Interviewer: A phenylalanine sits in a loop between helices on our target, a SUF system NifU family Fe-S cluster assembly protein from the Terrabacteria group. We begin with a 76-residue minibinder.

Target: MALDDLYRDVIMDHYKRPRNQGAASDANIVVEGVNPLCGDEVKLWLTVSSDNIVTAANFEGHGCSISQASVSIMTEAITGKPVAEVGRIISEFRAMMLDGADANETLLGDGIALEGVRDFPVRIKCAVLSWNTLKLGLDEHQESSGGHIELSHTES

Starting binder: GKMTKEEIKEFAKELEELMKKIKEVGGDSPKGKALYRMLEEAYEYAKKPKPLYKYEFEILKEEALDFIEEALKELQ

The two are predicted to dock like this:
Amino acid sequence: MALDDLYRDVIMDHYKRPRNQGAASDANIVVEGVNPLCGDEVKLWLTVSSDNIVTAANFEGHGCSISQASVSIMTEAITGKPVAEVGRIISEFRAMMLDGADANETLLGDGIALEGVRDFPVRIKCAVLSWNTLKLGLDEHQESSGGHIELSHTES
Amino acid sequence: GKMTKEEIKEFAKELEELMKKIKEVGGDSPKGKALYRMLEEAYEYAKKPKPLYKYEFEILKEEALDFIEEALKELQ
Repeated sequence: MALDDLYRDVIMDHYKRPRNQGAASDANIVVEGVNPLCGDEVKLWLTVSSDNIVTAANFEGHGCSISQASVSIMTEAITGKPVAEVGRIISEFRAMMLDGADANETLLGDGIALEGVRDFPVRIKCAVLSWNTLKLGLDEHQESSGGHIELSHTES
Repeated sequence: GKMTKEEIKEFAKELEELMKKIKEVGGDSPKGKALYRMLEEAYEYAKKPKPLYKYEFEILKEEALDFIEEALKELQ
């Protein structure tokens, strides 16, 4: 199978059959990101345990297929992981998309399918929206000493 | 993988036609403007001598066709 056929299928599967879609009532982090450039919106409900494990990650959103597939992929990559490891996963994804780093399938899972998107700068912003939104939510949670947070952010 | 020169030329024609159709069916909406901008960027990259991945264009094409189809239903 050609690699780009596989990557297309992964992206379209996540877009058409998103994982972890729907609000979560027990989330302690609720964060929203908006990208006006491509008209994308994502809202994340994250549950972080007292042991700093991301035990659940849910989303709602609308926008281009890249942004919606990316958030679906992201929720799968981070669920069950310590917050510190989630930080490394975010850094690996951003390095792949922004710095041309090699894709790290062990950390990114299906996220490696987004590697080819980096050839289109406007699509890069679509792909990274949810990951930037996640980082904001986790950073604010840590700065609040693990308190419940709710916030919204618009990408520039 | 990478597209041939002939595939790139054919895809550029398709992108140009999609851009025209989006303008015709209501490209003034935020979604229409965003799609037009993404198609325009893809068209500009198709003119470069760099190798390009086919699947990126196929996803964008599907999005544009879905938008056009939905817009045409609303005109009925």

Designer: Every structure here, and every gain, loss or tie, is a computational estimate rather than a measurement.

Interviewer: How do the binder substitutions Ala34Glu and Leu60Arg look for binding?

Designer: Poor; predicted binding deteriorates. Both put charges on binder helices, but neither this design nor the start docks convincingly, so contacts cannot say why. The start remains the baseline.

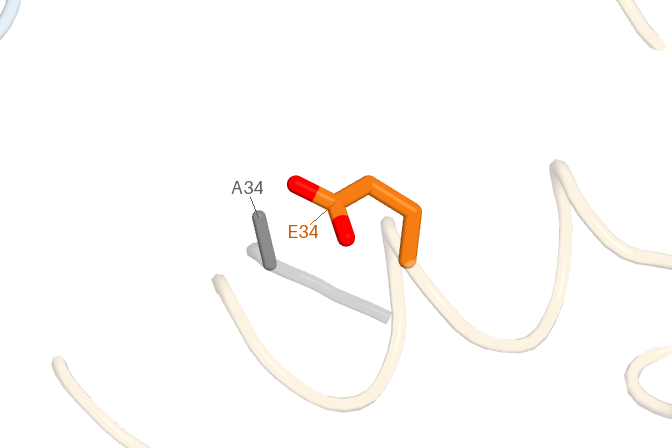
Ala34Glu, with the old binder overlaid on the new pose, the old side chain gray and the new orange; target residues, blue in close-ups, are too distant to appear. Each close-up shows one of several predicted models, with close polar atoms joined by dashes; only those that persist from model to model count as bonds in the text.

Interviewer: Does the Glu56Ile design retain less affinity than the baseline?

Designer: No, it is predicted to hold more. A credible pose emerges, with Ile56, on the binder's third helix, resting against the target's Gly116, Val117 and Phe120. That greasy patch probably suits a hydrocarbon side chain better than a carboxylate. This becomes the baseline.

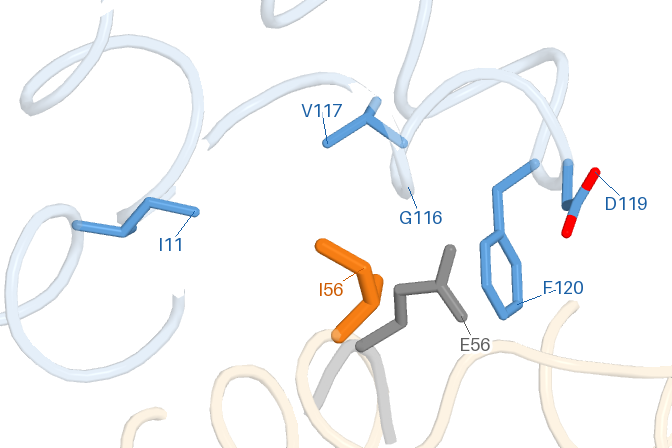
Glu56Ile with target Gly116, Val117 and Phe120.

Interviewer: Quick sanity check on Lys31Arg: gain, loss, or wash?

Designer: A predicted wash. This second-helix position stays positive, and neither side chain engages the target consistently. Lys31 stays.

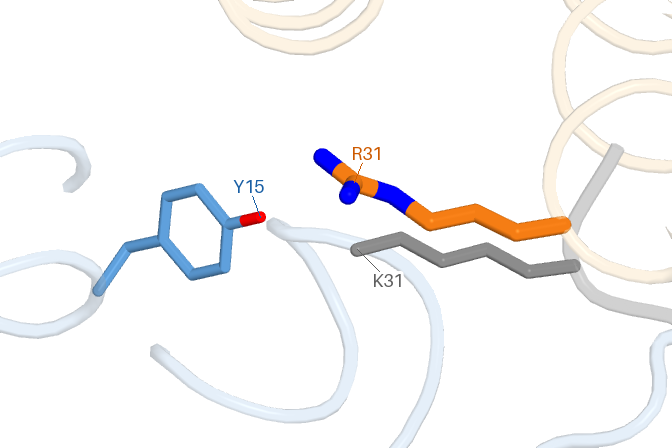
Lys31Arg with target Tyr15.

Interviewer: Are Ala42Gln, Glu58Trp and Glu63Thr together likely to harm binding?

Designer: Yes, likely harmful, and the modelled pose becomes unreliable. In the baseline, Ala42 grazes target Phe120, Glu58 pairs with target Arg8, and Glu63 hydrogen-bonds to target Ser65 while pairing with Arg123. Removing both salt bridges could explain the decline, though no single substitution can be blamed. All are dropped.

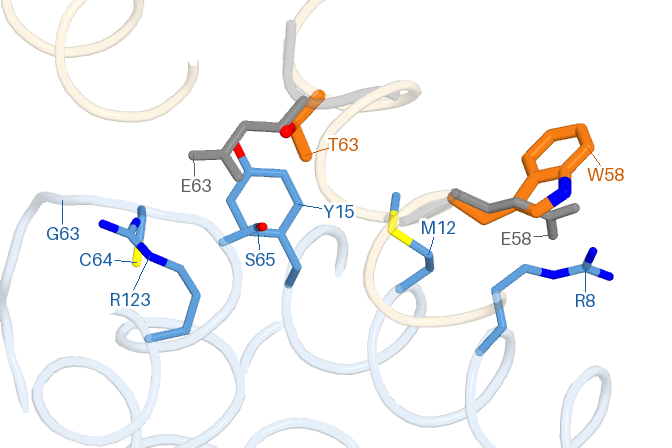
Glu63Thr and Glu58Trp with target Arg8, Ser65 and Arg123.

Interviewer: Categorise Tyr45Val with Pro49Lys: affinity-enhancing, affinity-reducing, or affinity-neutral.

Designer: Affinity-enhancing, by prediction. Tyr45, on the second helix, lies against target Phe120 and Pro121, whereas Val45 only brushes Asp119. Binder Glu41 takes over the tyrosine's partners, while Glu62 loses its packing on target Met12. The smaller residue may let the helix settle differently, but the loop substitution could also matter, despite making no lasting contact. Both enter the baseline.

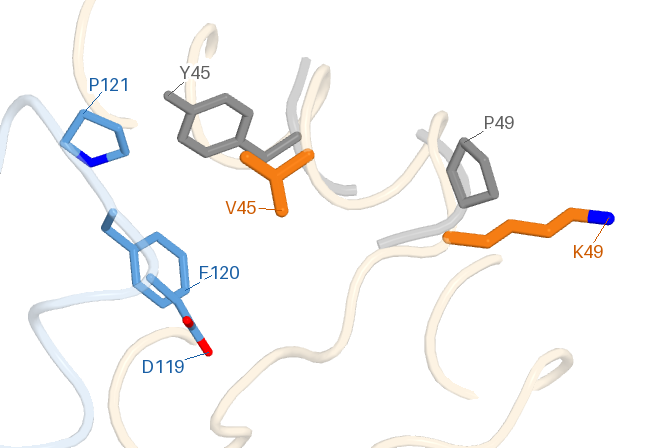
Tyr45Val and Pro49Lys with target Asp119, Phe120 and Pro121.

Interviewer: How does Lys31Arg look on this baseline?

Designer: Promising: predicted binding improves. Neither residue holds on to the target, so the contacts do not explain why the earlier tie is now a gain. Arg31 is kept.

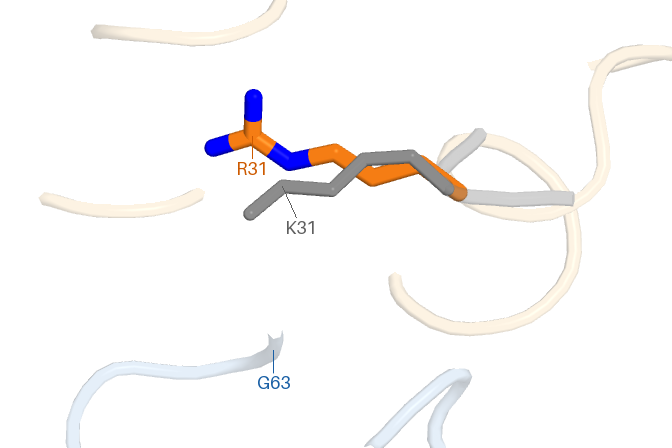
Lys31Arg with target Gly63.

Interviewer: Does the Tyr55Glu design retain less affinity than the baseline?

Designer: Yes, far less is predicted. Tyr55, on the third helix, nestles among the target's Asp4, Tyr7, Arg8, Ile11 and Gly116, hydrogen-bonding to the backbone of Ala113 and Gly116. Glutamate keeps only the packing on Asp4 and Arg8, and brings its negative charge near Asp4's. A new salt bridge from binder Glu62 to Arg8 apparently cannot compensate. Tyr55 stays.

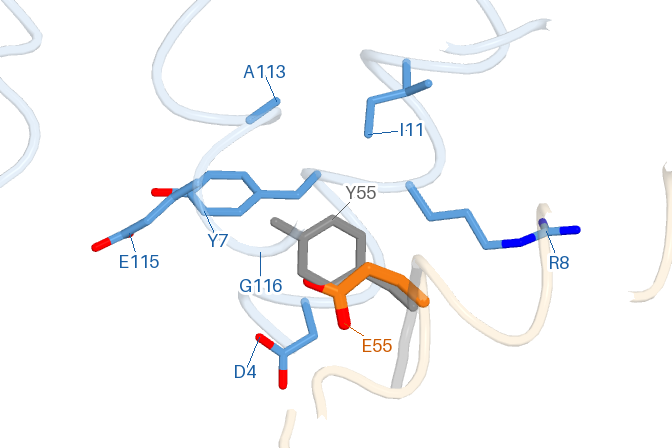
Tyr55Glu with target Asp4, Tyr7, Arg8, Ile11, Ala113 and Gly116.

Interviewer: Gly1Gln with Ala42Arg: gain, loss, or wash?

Designer: A large predicted loss, leaving no trustworthy pose. Gly1 makes a backbone hydrogen bond to target Asp4, and Ala42 sits at the edge of target Phe120. Arginine may be too bulky there, but the terminal substitution could contribute too. Neither is kept.

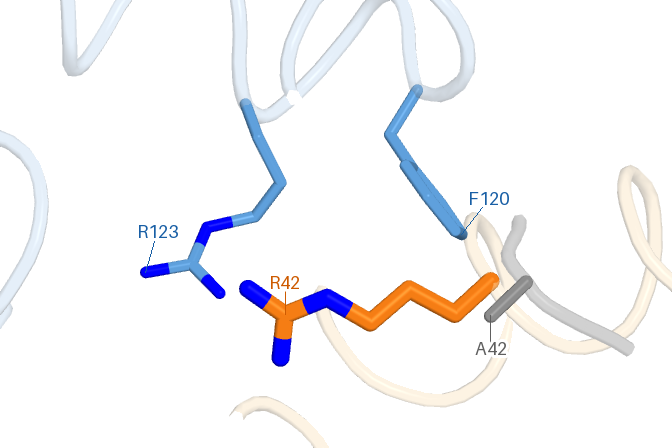
Ala42Arg overlaid on the earlier design's pose, with target Phe120 and Arg123.

Interviewer: Is Ile59Lys with Glu62Gln likely to be harmful?

Designer: Yes, likely very harmful, and the model no longer settles on a pose. Ile59, on the third helix, fits against target Arg8, Ile11, Met12 and Ile66, while Glu62 only skims Met12 and Lys16. I suspect the cost of putting lysine's charge in a mostly hydrophobic site beside an arginine, though the effects are not separated. The baseline stands.

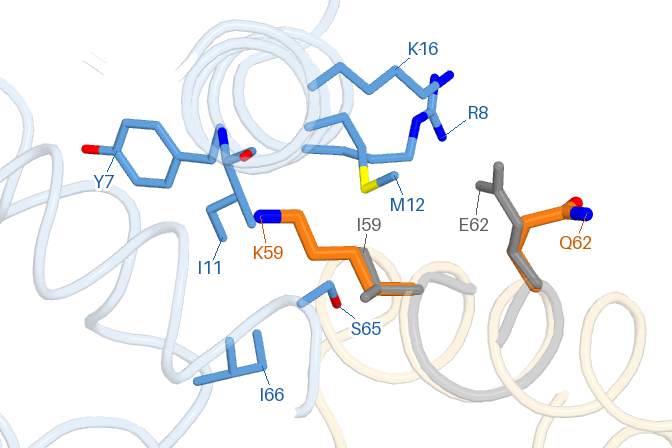
Ile59Lys and Glu62Gln overlaid on the earlier design's pose, with target Arg8, Ile11, Met12, Lys16 and Ile66.

Interviewer: How would you categorise Tyr55Glu paired with Glu62Pro?

Designer: Strongly affinity-reducing in the prediction, with no dependable pose. Losing the tyrosine's packing and hydrogen bonds is already costly alone. Proline may also distort the third helix, as it lacks a backbone hydrogen to donate. Both are discarded.

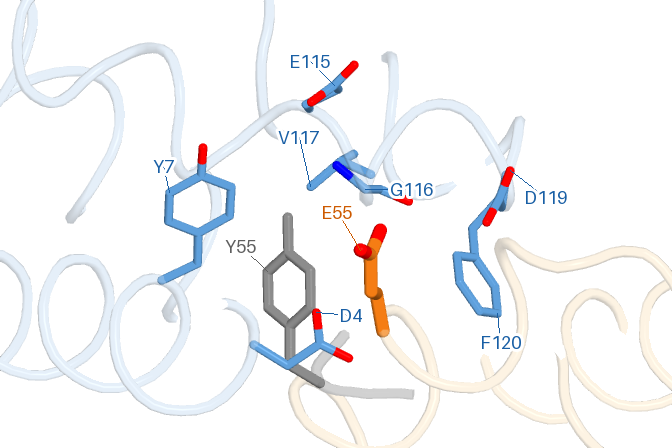
Tyr55Glu overlaid on the earlier design's pose, with target Asp4, Tyr7 and Gly116.

Interviewer: How do Lys21Arg and Ile59Val look?

Designer: Poor; computed binding weakens. Position 21, on the first helix, has no regular target partner either way. Val59 still meets target Arg8, Ile11 and Met12 but, a carbon shorter, misses Ile66. Binder Glu62 regains packing on Met12, while Arg37 leaves target Leu37. The shorter reach is a plausible cause, though not isolated. We keep neither.

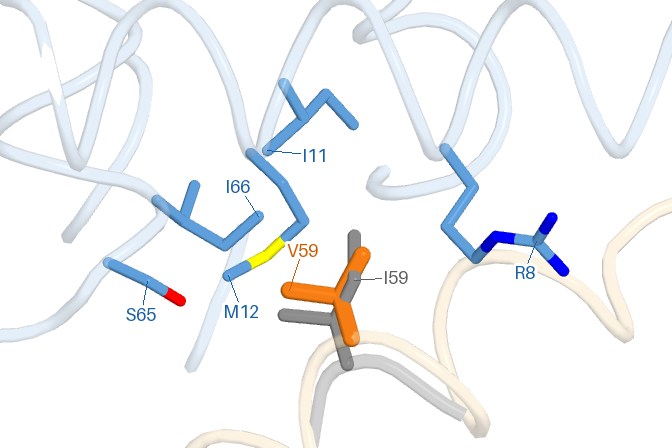
Ile59Val with target Arg8, Ile11, Met12 and Ile66.

Interviewer: Does Glu63Phe leave less affinity than the baseline?

Designer: Yes, less is expected. The ring packs against target Met12, Tyr15 and Ser65, but gives up glutamate's hydrogen bonds to Ser65 and its salt bridge to Arg123. Binder Glu41 pairs with that arginine instead, and the second helix loses contact with target Leu37, Cys38 and Pro121. Added packing, here and elsewhere, seems a poor trade for those interactions. Glu63 stays.

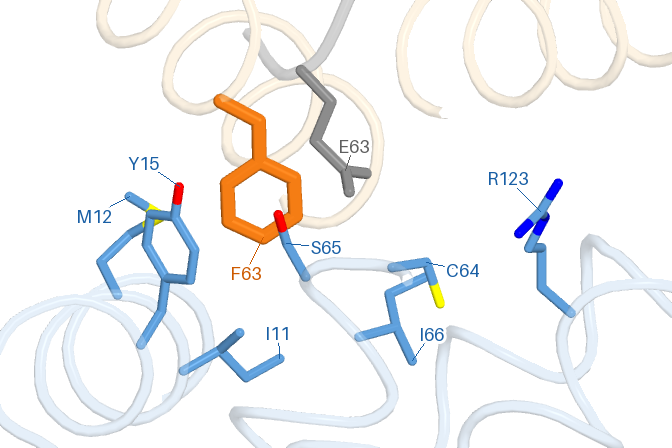
Glu63Phe with target Met12, Tyr15, Ser65 and Arg123.

Interviewer: A quick check on Arg37Leu with Met38His: gain, loss, or wash?

Designer: A predicted gain. Both second-helix positions keep their partners and extend their reach. Binder Leu37 touches target Val122 as well as target Leu37, and His38 meets target Cys38 as well as Arg123. Binder Glu41 also gains a hydrogen bond to Arg123's backbone, and Val45 packs against target Phe120. Leucine plausibly suits its nonpolar neighbours, but the pair shares the credit and joins the baseline.

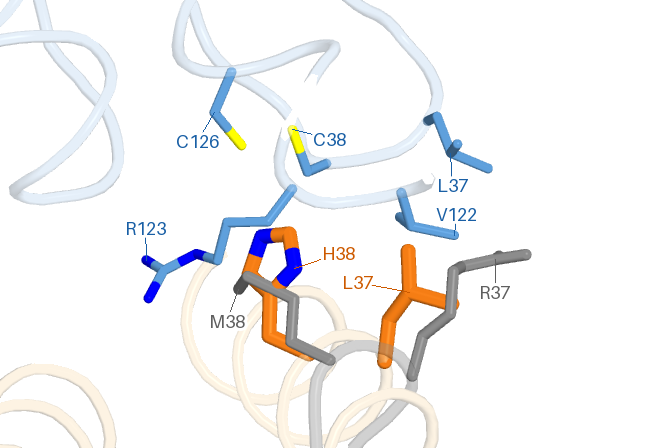
Met38His and Arg37Leu with target Leu37, Cys38, Val122 and Arg123.

Interviewer: Are Glu41Thr, Tyr53Phe and Glu62Asp likely to hurt?

Designer: Yes, likely severely. Glu41 lies along target Phe120, Pro121 and Val122 and hydrogen-bonds to the backbone of Val122 and Arg123; threonine retains only the Val122 packing. Asp62 lacks the salt bridge that Glu62 now makes to target Lys16, and Val45 slips off Phe120. In the binder's loop, Phe53 preserves tyrosine's packing on target Gly116 and Asp119 and adds a backbone hydrogen bond, so the shortened glutamates are the likelier culprits. None is kept.

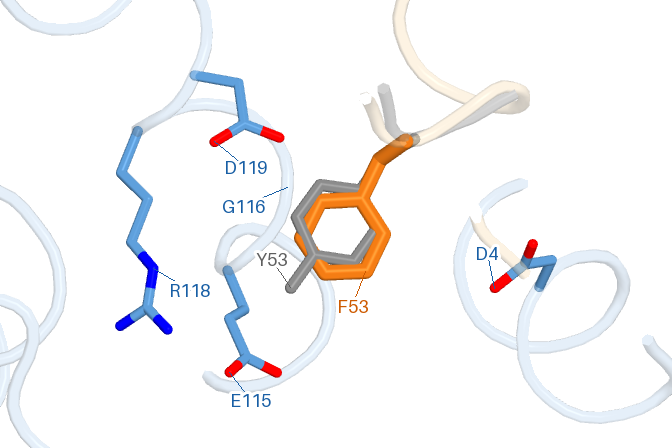
Tyr53Phe with target Gly116 and Asp119.

Interviewer: Which category fits Leu75Gln?

Designer: Affinity-neutral, as modelled. Near the binder's C-terminus, neither residue has a consistent target partner. Binder Leu52 picks up contact with target Asp119, without evident benefit. The baseline is unchanged.

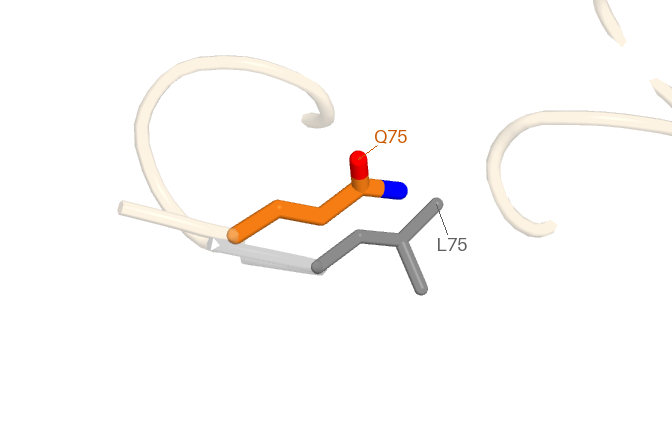
Leu75Gln, with no target residue close enough to draw.

Interviewer: How do Ala34Ser, Leu60Ile and Lys61Val look?

Designer: Promising: predicted binding strengthens. Ser34 keeps alanine's packing against target Cys38 and adds a hydrogen bond to its backbone. Position 60 still only grazes target Arg123, and position 61 stays disengaged. Binder Glu58 gains packing on target Arg8, while Ile59 loses it and Tyr53 leaves Asp119. The serine's bond is an appealing explanation, but it is not tested alone. All three are kept.

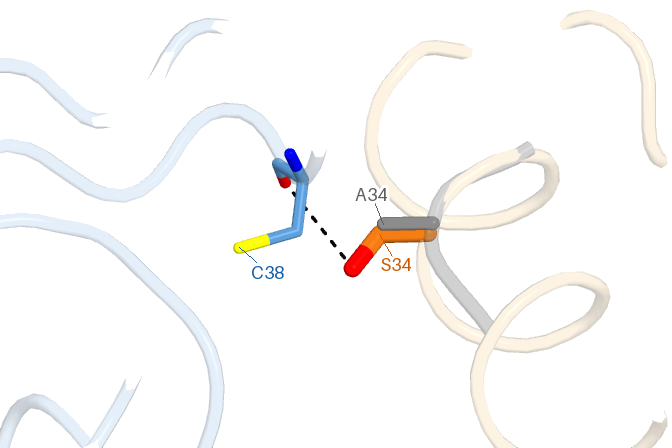
Ala34Ser with target Cys38.

Interviewer: Which design is best overall?

Designer: That last one, with a confidently modelled interface and far better predicted binding than the start.

Final binder: GKMTKEEIKEFAKELEELMKKIKEVGGDSPRGKSLYLHLEEAYEVAKKKKPLYKYIFEIIVEEALDFIEEALKELQ

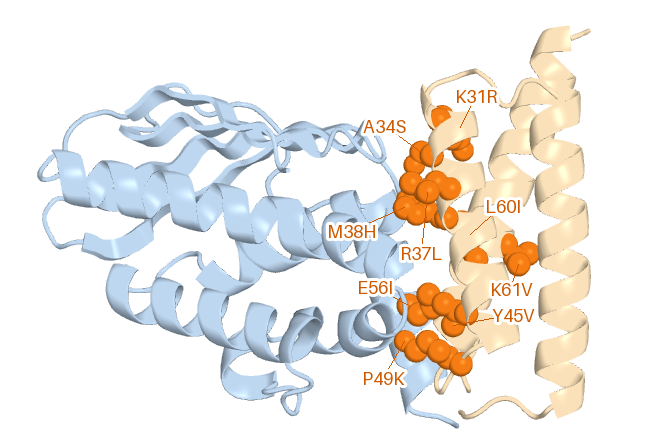
The final complex, target pale blue and binder pale orange, with side chains that differ from the start as orange spheres.

Interviewer: So what does this target want from a binder?

Designer: The predictions favor a hydrophobic centre on the binder's third helix: Ile56 against target Gly116, Val117 and Phe120, Ile59 reaching Ile11, Met12 and Ile66, and Tyr55 combining ring packing with hydrogen bonds to the target backbone. Around it they favor glutamates, with Glu58 and Glu62 meeting target Arg8 and Lys16, and Glu63 meeting Ser65 and Arg123.

On the second helix, the favored designs have Glu41 reaching the target backbone at Val122 and Arg123, a compact Val45 by Phe120, and Ser34, Leu37 and His38 around the target's Leu37 and Cys38.

The predictions argue against glutamate at binder positions 55 and 56, and phenylalanine at 63. More tentatively, since these come from combined substitutions, they disfavor a charged or shorter residue at 59, bulk at 42, proline at 62, and shortening the glutamates at 41 and 62.